A leucine stands on a helix of the target, a bacterial anti-sigma factor antagonist, where the first and third helices of a 93-residue minibinder both reach it. All structures and binding effects here are computed, not measured in a laboratory.

Target: MIGNHLIYFGTAVFEPNGYITSNNVSDFQKELNSFIKNNSCKKFLVDMEQVEFIDSTGLIAMVSACRLAQSFNKKLSVCSLSPSVRIIFELTQLDQALEIYNDRQSYIYETSNNETLTI

Starting binder: SPEELSEEELREQLETFGEAVRSYRDALFNWDEDEDDFEYRHRLDISLVKLGGGRYDLSVSVTERSDDEEESFSFSLEDYSLEELFEIIRRLR

Backbone model:
Amino acid sequence: MIGNHLIYFGTAVFEPNGYITSNNVSDFQKELNSFIKNNSCKKFLVDMEQVEFIDSTGLIAMVSACRLAQSFNKKLSVCSLSPSVRIIFELTQLDQALEIYNDRQSYIYETSNNETLTI
Amino acid sequence: SPEELSEEELREQLETFGEAVRSYRDALFNWDEDEDDFEYRHRLDISLVKLGGGRYDLSVSVTERSDDEEESFSFSLEDYSLEELFEIIRRLR
């Protein structure tokens, strides 16, 4: 298993760890894609706090997961990016395909607080 | 001090590297899964070194490889705060 899975405030959370590189990207992508497909939640968060590094193969896996989520009308977000990973995401504009949050608590606060209904 | 690159020098570096980054981004988002060679043909490398006192050195390179040749484009910023680095990086978007 490449990371932990859990449900947190109506969001499916995936907690990968270590390196997301050519050595394990196939397992990472398979696990993340299955998590998105087989979970009934509509909101998905990849918590990158334990991820030390991501390379080009990992970036492809994230793009693929984003496309998969969109095809199921699900939203994929990330949080807890290290500065170097955040730079990579911004340089490649992955931050425009995926919403990025500082941490899991910020995610919950911002996504729970923005739903205003006038019923 | 670390923010003393002239605006013209910074603009020139951003223009050259920006074209390479945009090409990398286009390749990443238009990747054809039938072609199993993205990482061979495209590489993005980053080095972020903490200097202390909230200061960093950043080095980024994009490498493009074809059958016959390899070409690399690099961008370096020395002794910047993270906030300053992100402001500069966002000019490449």

Each round edits the template, the best design so far. Edited residues are the binder's, and the residues they touch are the target's.

Does L28→K with F38→Y affect binding? L28, in helix 1, rests against L59, I60, V63 and T92, and F38, in helix 2, against I60.

Result: It seems to: predicted binding weakens sharply, and no reliable pose emerges. A charge on this greasy patch may be costly, though either edit could be responsible.

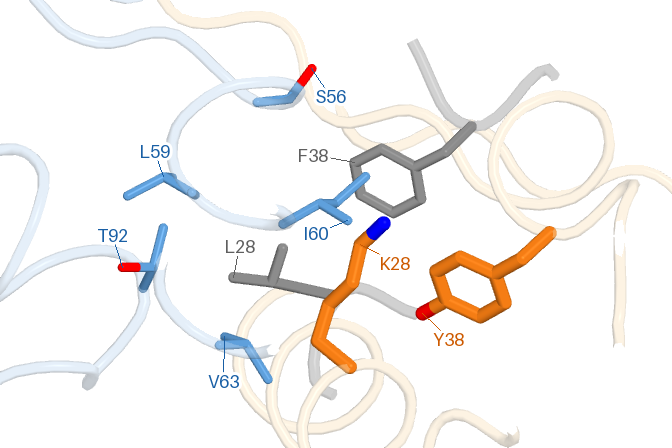
L28→K and F38→Y near target L59, I60, V63 and T92, with old side chains gray, new ones orange and target residues blue. In every panel, a dashed line is a polar contact in that particular model; the text counts only contacts that most of the models share.

Suppose W31→E replaces a loop tryptophan lying on I60. Would the binder be poorer?

Result: No, it is predicted to be about as good. E31 forms a salt bridge with R67 and binder E35 covers I60, perhaps offsetting the lost ring.

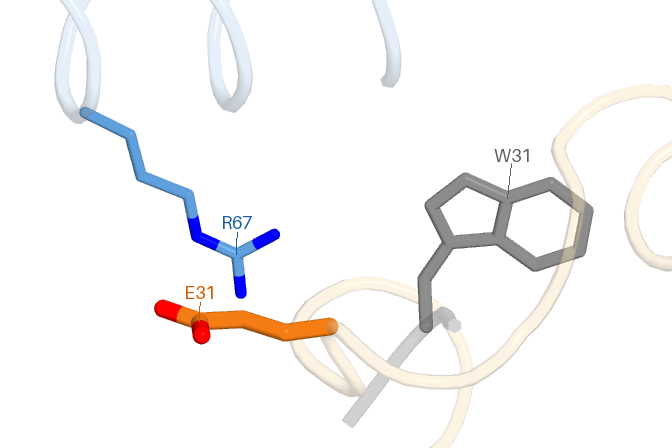
W31→E beside target R67.

Is the binder improved by G18→N, at a helix 1 position with no lasting target contact?

Result: It appears so in the model, and this becomes the template. N18 makes a backbone hydrogen bond with Q93, binder F17 reaches L91, and binder V21 gains T92 and Q93. These gains seem to outweigh binder Y24 letting go of S56, L59 and T92.

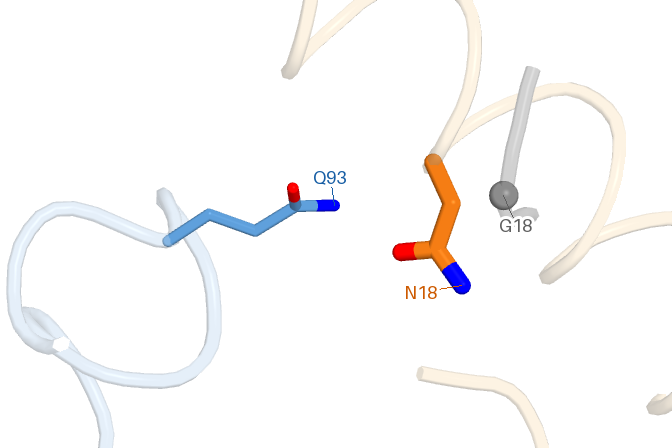
G18→N beside target Q93.

Might S66→E, in a loop that stays clear of the target, make a weaker binder?

Result: Not weaker, just equivalent in prediction. The glutamate also finds no partner, which probably explains why.

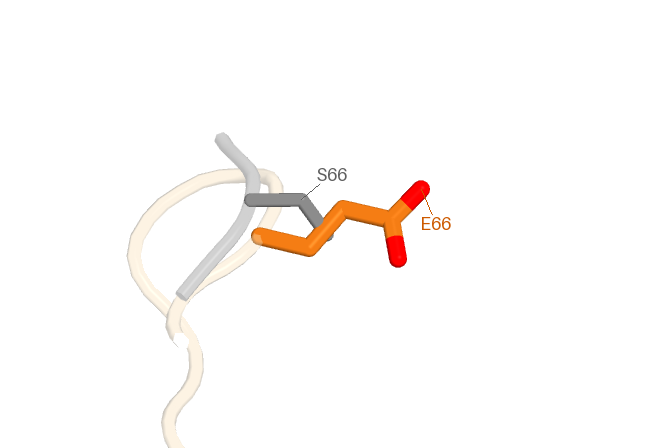
S66→E, with no target residue near enough to draw.

Does F86→Y with R90→E affect binding? In helix 3, F86 touches P83, R86, I87 and E90, and binder R90 pairs with target E90.

Result: It seems to: predicted binding weakens. Y86 loses P83, and the new glutamate has no steady contact. Giving up the salt bridge is a plausible cause, but the tyrosine may contribute.

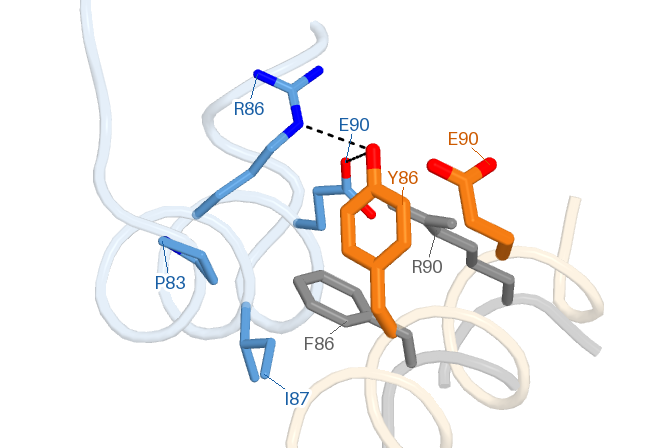
F86→Y and R90→E near target P83, R86, I87 and E90.

Suppose F29→D and E33→Y are present. Helix 1's F29 covers V63, L94, A97 and L98 and has a backbone hydrogen bond with R67, which loop residue E33 only grazes. Would the binder be poorer?

Result: Yes, a much poorer one is predicted. D29 gains a salt bridge and Y33 a hydrogen bond with R67, but the nonpolar packing vanishes and helix 1 loses Q93. Polar bonds apparently cannot repay that.

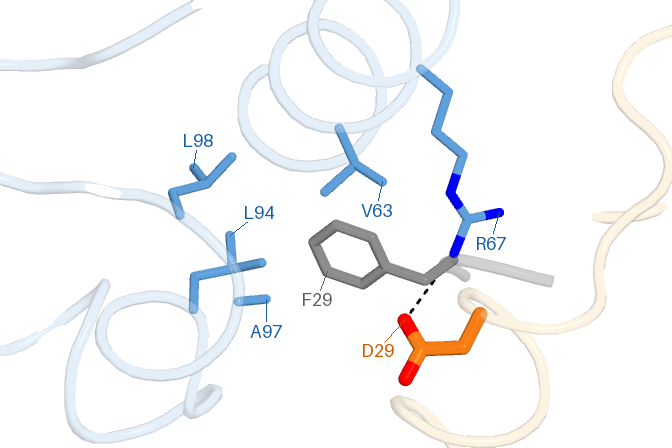
F29→D near target V63, R67, L94, A97 and L98.

Is the binder improved by L58→F, where strand 2 meets L91?

Result: It appears not; modelled binding worsens greatly. F58 touches I87 instead, binder F17 leaves L91, and binder N18 loses its bond with Q93. The larger ring may push the interface out of register.

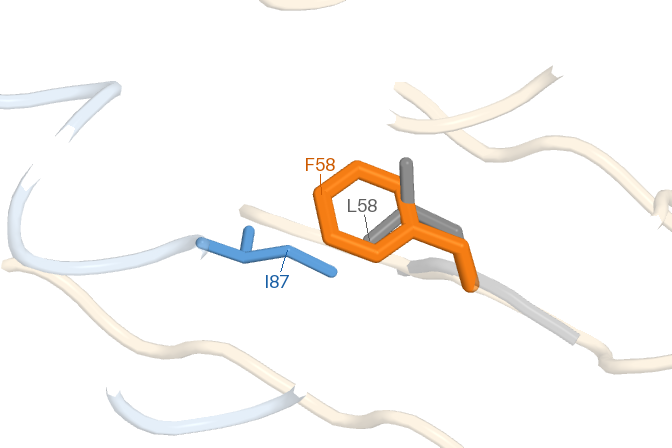
L58→F beside target I87.

Might R25→Y with E33→Q make a weaker binder? R25, in helix 1, lies against Q93 and A97 and hydrogen-bonds to Q96 and the Q93 backbone, while E33 skims R67.

Result: Yes, far weaker in prediction, with no trustworthy pose. R25 has more contacts to lose, making it the likelier cause.

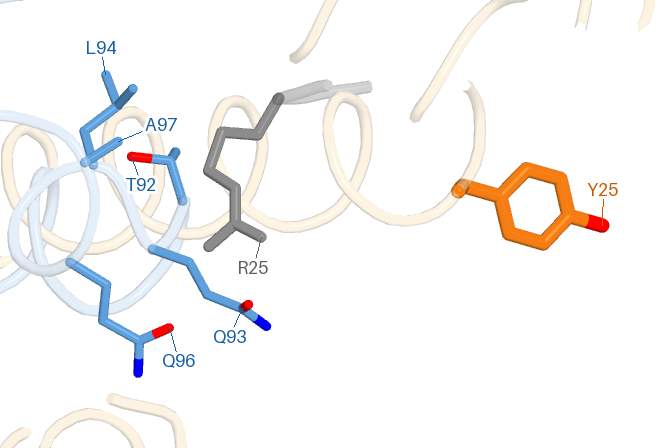
R25→Y near target T92, Q93, L94, Q96 and A97.

Does F29→K alone affect binding, taking the ring off V63, L94, A97 and L98?

Result: It seems to: computed binding weakens. K29 keeps only the backbone bond with R67, and binder L28 loses I60. Since both charges fare badly here, the missing nonpolar packing is probably what matters.

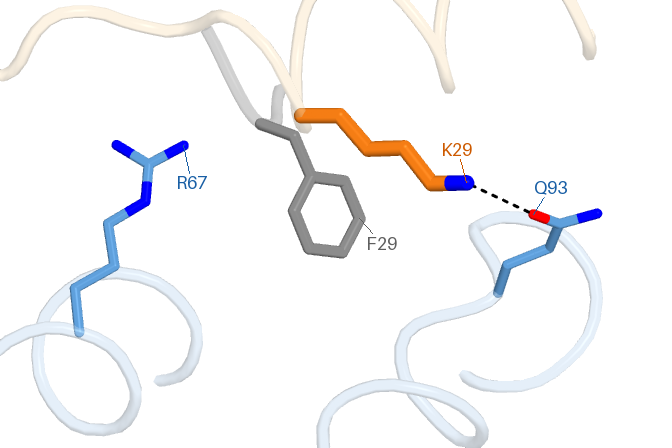
F29→K near target R67 and Q93.

Suppose S1→G and L82→M are present. S1 is free of the target, while L82, in helix 3, touches P83 and S84. Would the binder be poorer?

Result: No, a better one is predicted, and both edits enter the template. G1 remains free, and M82 keeps P83 while trading S84 for I87. Flexible methionine may suit this nonpolar pair, though it is not tested alone.

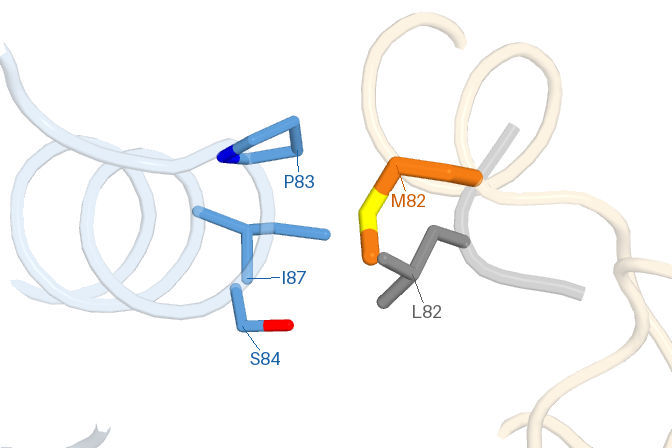
L82→M near target P83, S84 and I87.

Is the binder improved by L28→Q, where leucine now touches I60 and V63?

Result: It appears not; the prediction hardly changes. Q28 loses I60, keeps V63 and adds a backbone hydrogen bond with R67. An uncharged polar side chain seems tolerable here.

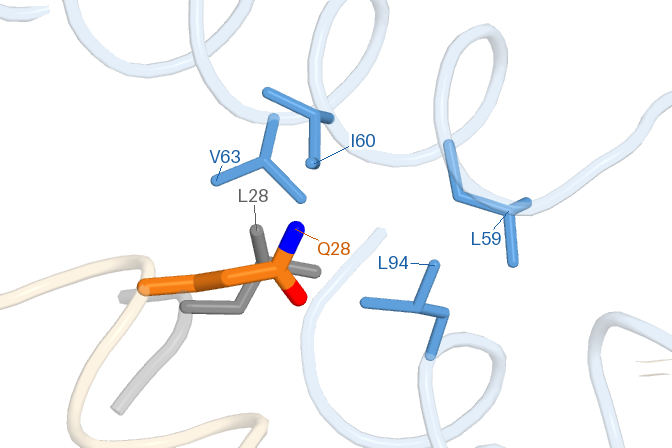
L28→Q near target L59, I60, V63 and L94.

Might L28→Y with F29→L make a weaker binder? The old pair spans I60, V63, L94, A97 and L98.

Result: Yes, a far weaker one is expected. Y28 holds only I60, and L29 just brushes V63 and R67. Leucine may be too short to replace the ring, or tyrosine too bulky beside it.

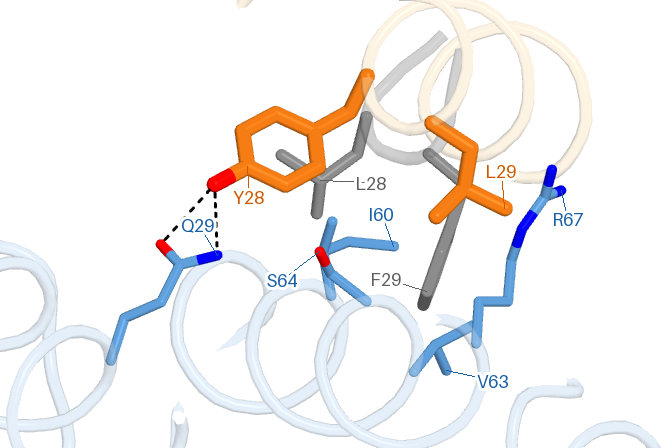
L28→Y and F29→L near target I60, V63, S64 and R67.

Does R25→A with R93→Y affect binding? R25 touches Q93 and bonds to Q96, while the binder's last residue, R93, touches Q96 and forms salt bridges with E90 and D95.

Result: It seems to: predicted binding falls steeply. A25 reaches only T92, and Y93 touches Q93 and bonds to the L91 backbone. Neither replaces its arginine's polar links, the likely cost.

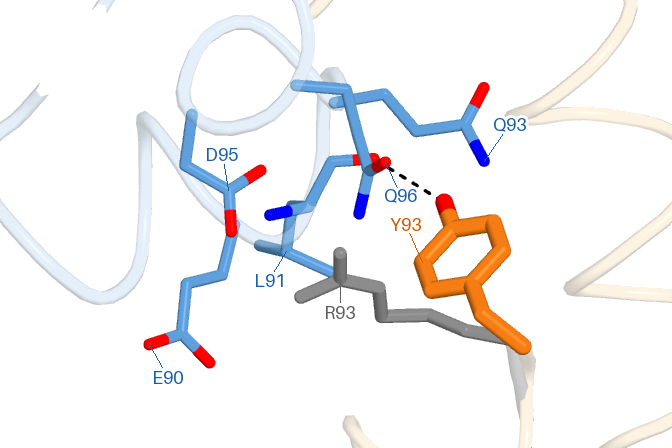
R93→Y near target E90, L91, Q93, D95 and Q96.

Suppose L58→M and L85→F are present, where L58 meets L91 and helix 3's L85 meets I87. Would the binder be poorer?

Result: Yes, much poorer in the model. Both contacts survive, M58 adds I87, and binder R93 slips off Q96. The contacts do not explain so large a drop.

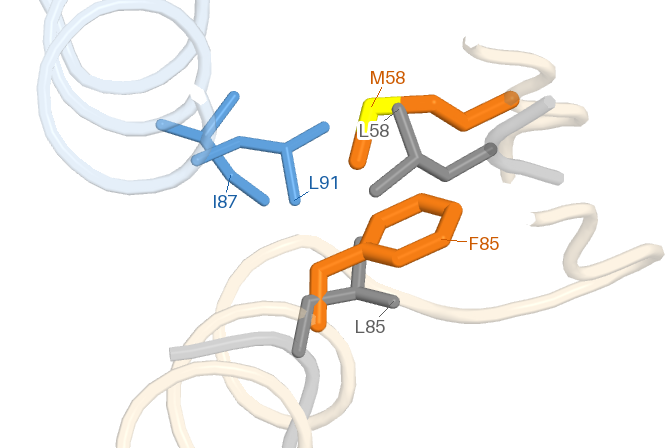
L58→M and L85→F near target I87 and L91.

Is the binder improved by E39→Q with R93→L? E39, in helix 2, touches I60, and R93 pairs with E90 and D95.

Result: It appears not; predicted binding worsens. Q39 keeps I60, while L93 settles on L91 and binder R25 loses its bond to Q96. As with tyrosine, the lost salt bridges are a likely cause.

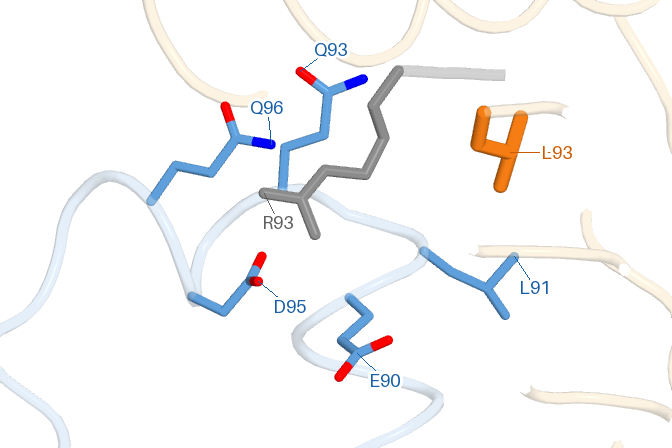
R93→L near target E90, L91, Q93, D95 and Q96.

Might Y24→Q make a weaker binder, when this helix 1 tyrosine now only grazes S56 and I60?

Result: Yes, a weaker one is predicted. Q24 has no lasting contact, and binder F29 loses L98. The ring may help position its neighbours.

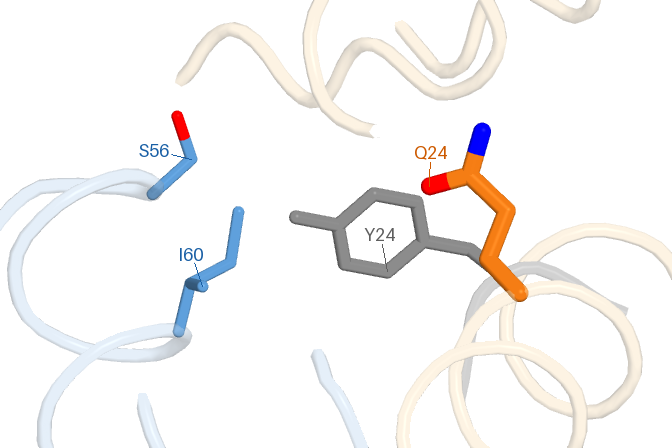
Y24→Q near target S56 and I60.

Does R25→M with L28→F affect binding? R25 engages Q93 and Q96, and L28 touches I60 and V63.

Result: It seems to: modelled binding weakens greatly. F28 keeps both contacts and adds a backbone bond with R67, but M25 merely skims V63 and T92. Losing the arginine may again be costly, though the ring could also crowd the helix.

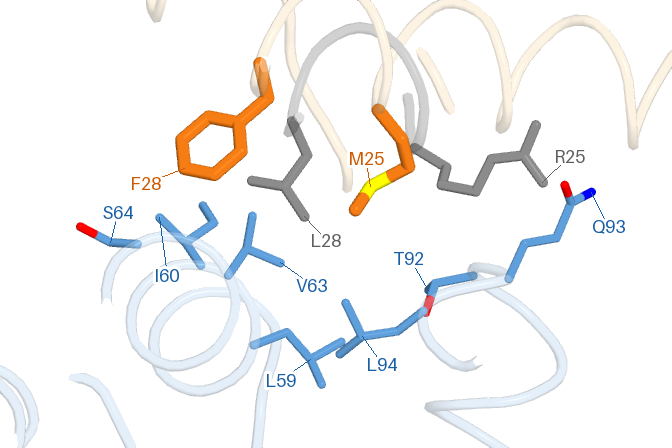
R25→M and L28→F near target I60, V63, T92 and Q93.

Suppose L44→F and F86→L are present. Strand 1's L44 touches S56 and T92, with a backbone bond to S56, and F86 spans P83, R86, I87 and E90. Would the binder be poorer?

Result: Yes, far poorer in prediction. F44 loses S56, L86 loses P83 and E90, and binder R93 no longer pairs with E90. Either change of shape could loosen the fit.

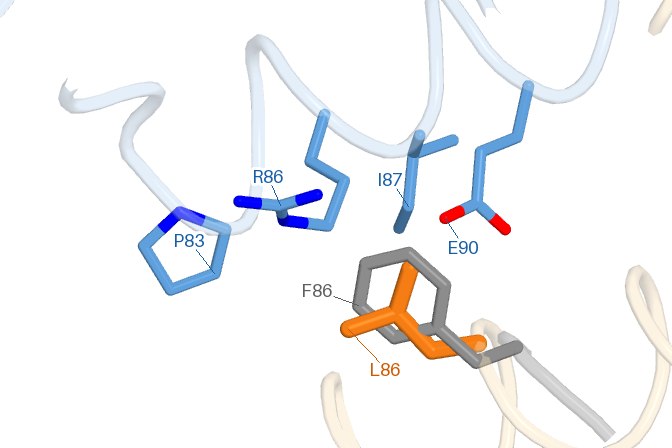
F86→L near target P83, R86, I87 and E90.

Is the binder improved by V21→I with F73→A? V21, in helix 1, touches T92, while F73, in strand 3, has no steady target contact.

Result: It appears so in the model, and both edits are kept. I21 reaches Q93 as well as T92, and A73 stays clear of the target. The extra carbon may fill a gap, though an indirect effect of A73 is possible.

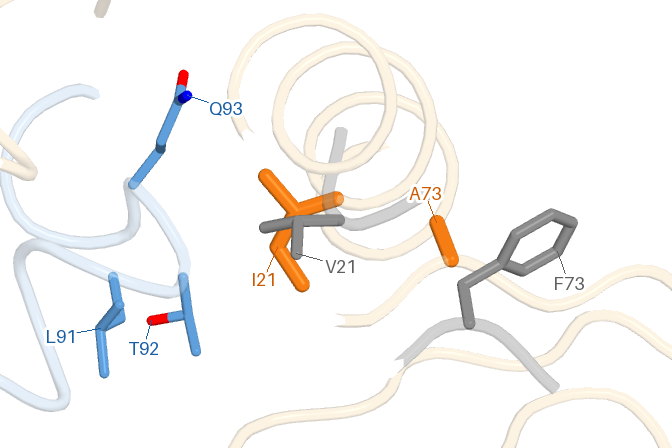
V21→I and F73→A near target L91, T92 and Q93.

The best design carries S1→G, G18→N, V21→I, F73→A and L82→M. It is predicted to bind far better than the start, with a confidently modelled interface.

Final binder: GPEELSEEELREQLETFNEAIRSYRDALFNWDEDEDDFEYRHRLDISLVKLGGGRYDLSVSVTERSDDEEESASFSLEDYSMEELFEIIRRLR

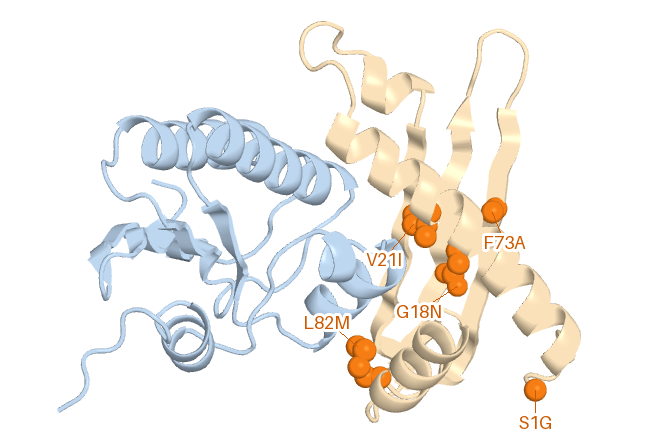
The final complex, with the target pale blue, the binder pale orange and side chains that differ from the start as orange spheres.

What does this target want? The predictions favor nonpolar cover over two patches. Target L91 is surrounded by binder F17, L58, V60, F75 and I89, with binder M82, L85 and F86 on neighbouring I87. Target V63, L94, A97 and L98 suit phenylalanine at binder position 29, with leucine or glutamine at 28.

At the edges, the predictions favor binder N18 and I21 against target Q93, and a tyrosine kept at 24. They also favor arginines at 25, for target Q96, and at 90 and 93, for target E90 and D95, although these are only ever replaced in paired edits.

They argue against a charge at binder position 29, a ring at 58 and, less certainly, a ring or lysine at 28 or any replacement of F86. New salt bridges to target R67 bring no predicted gain when they cost nonpolar packing.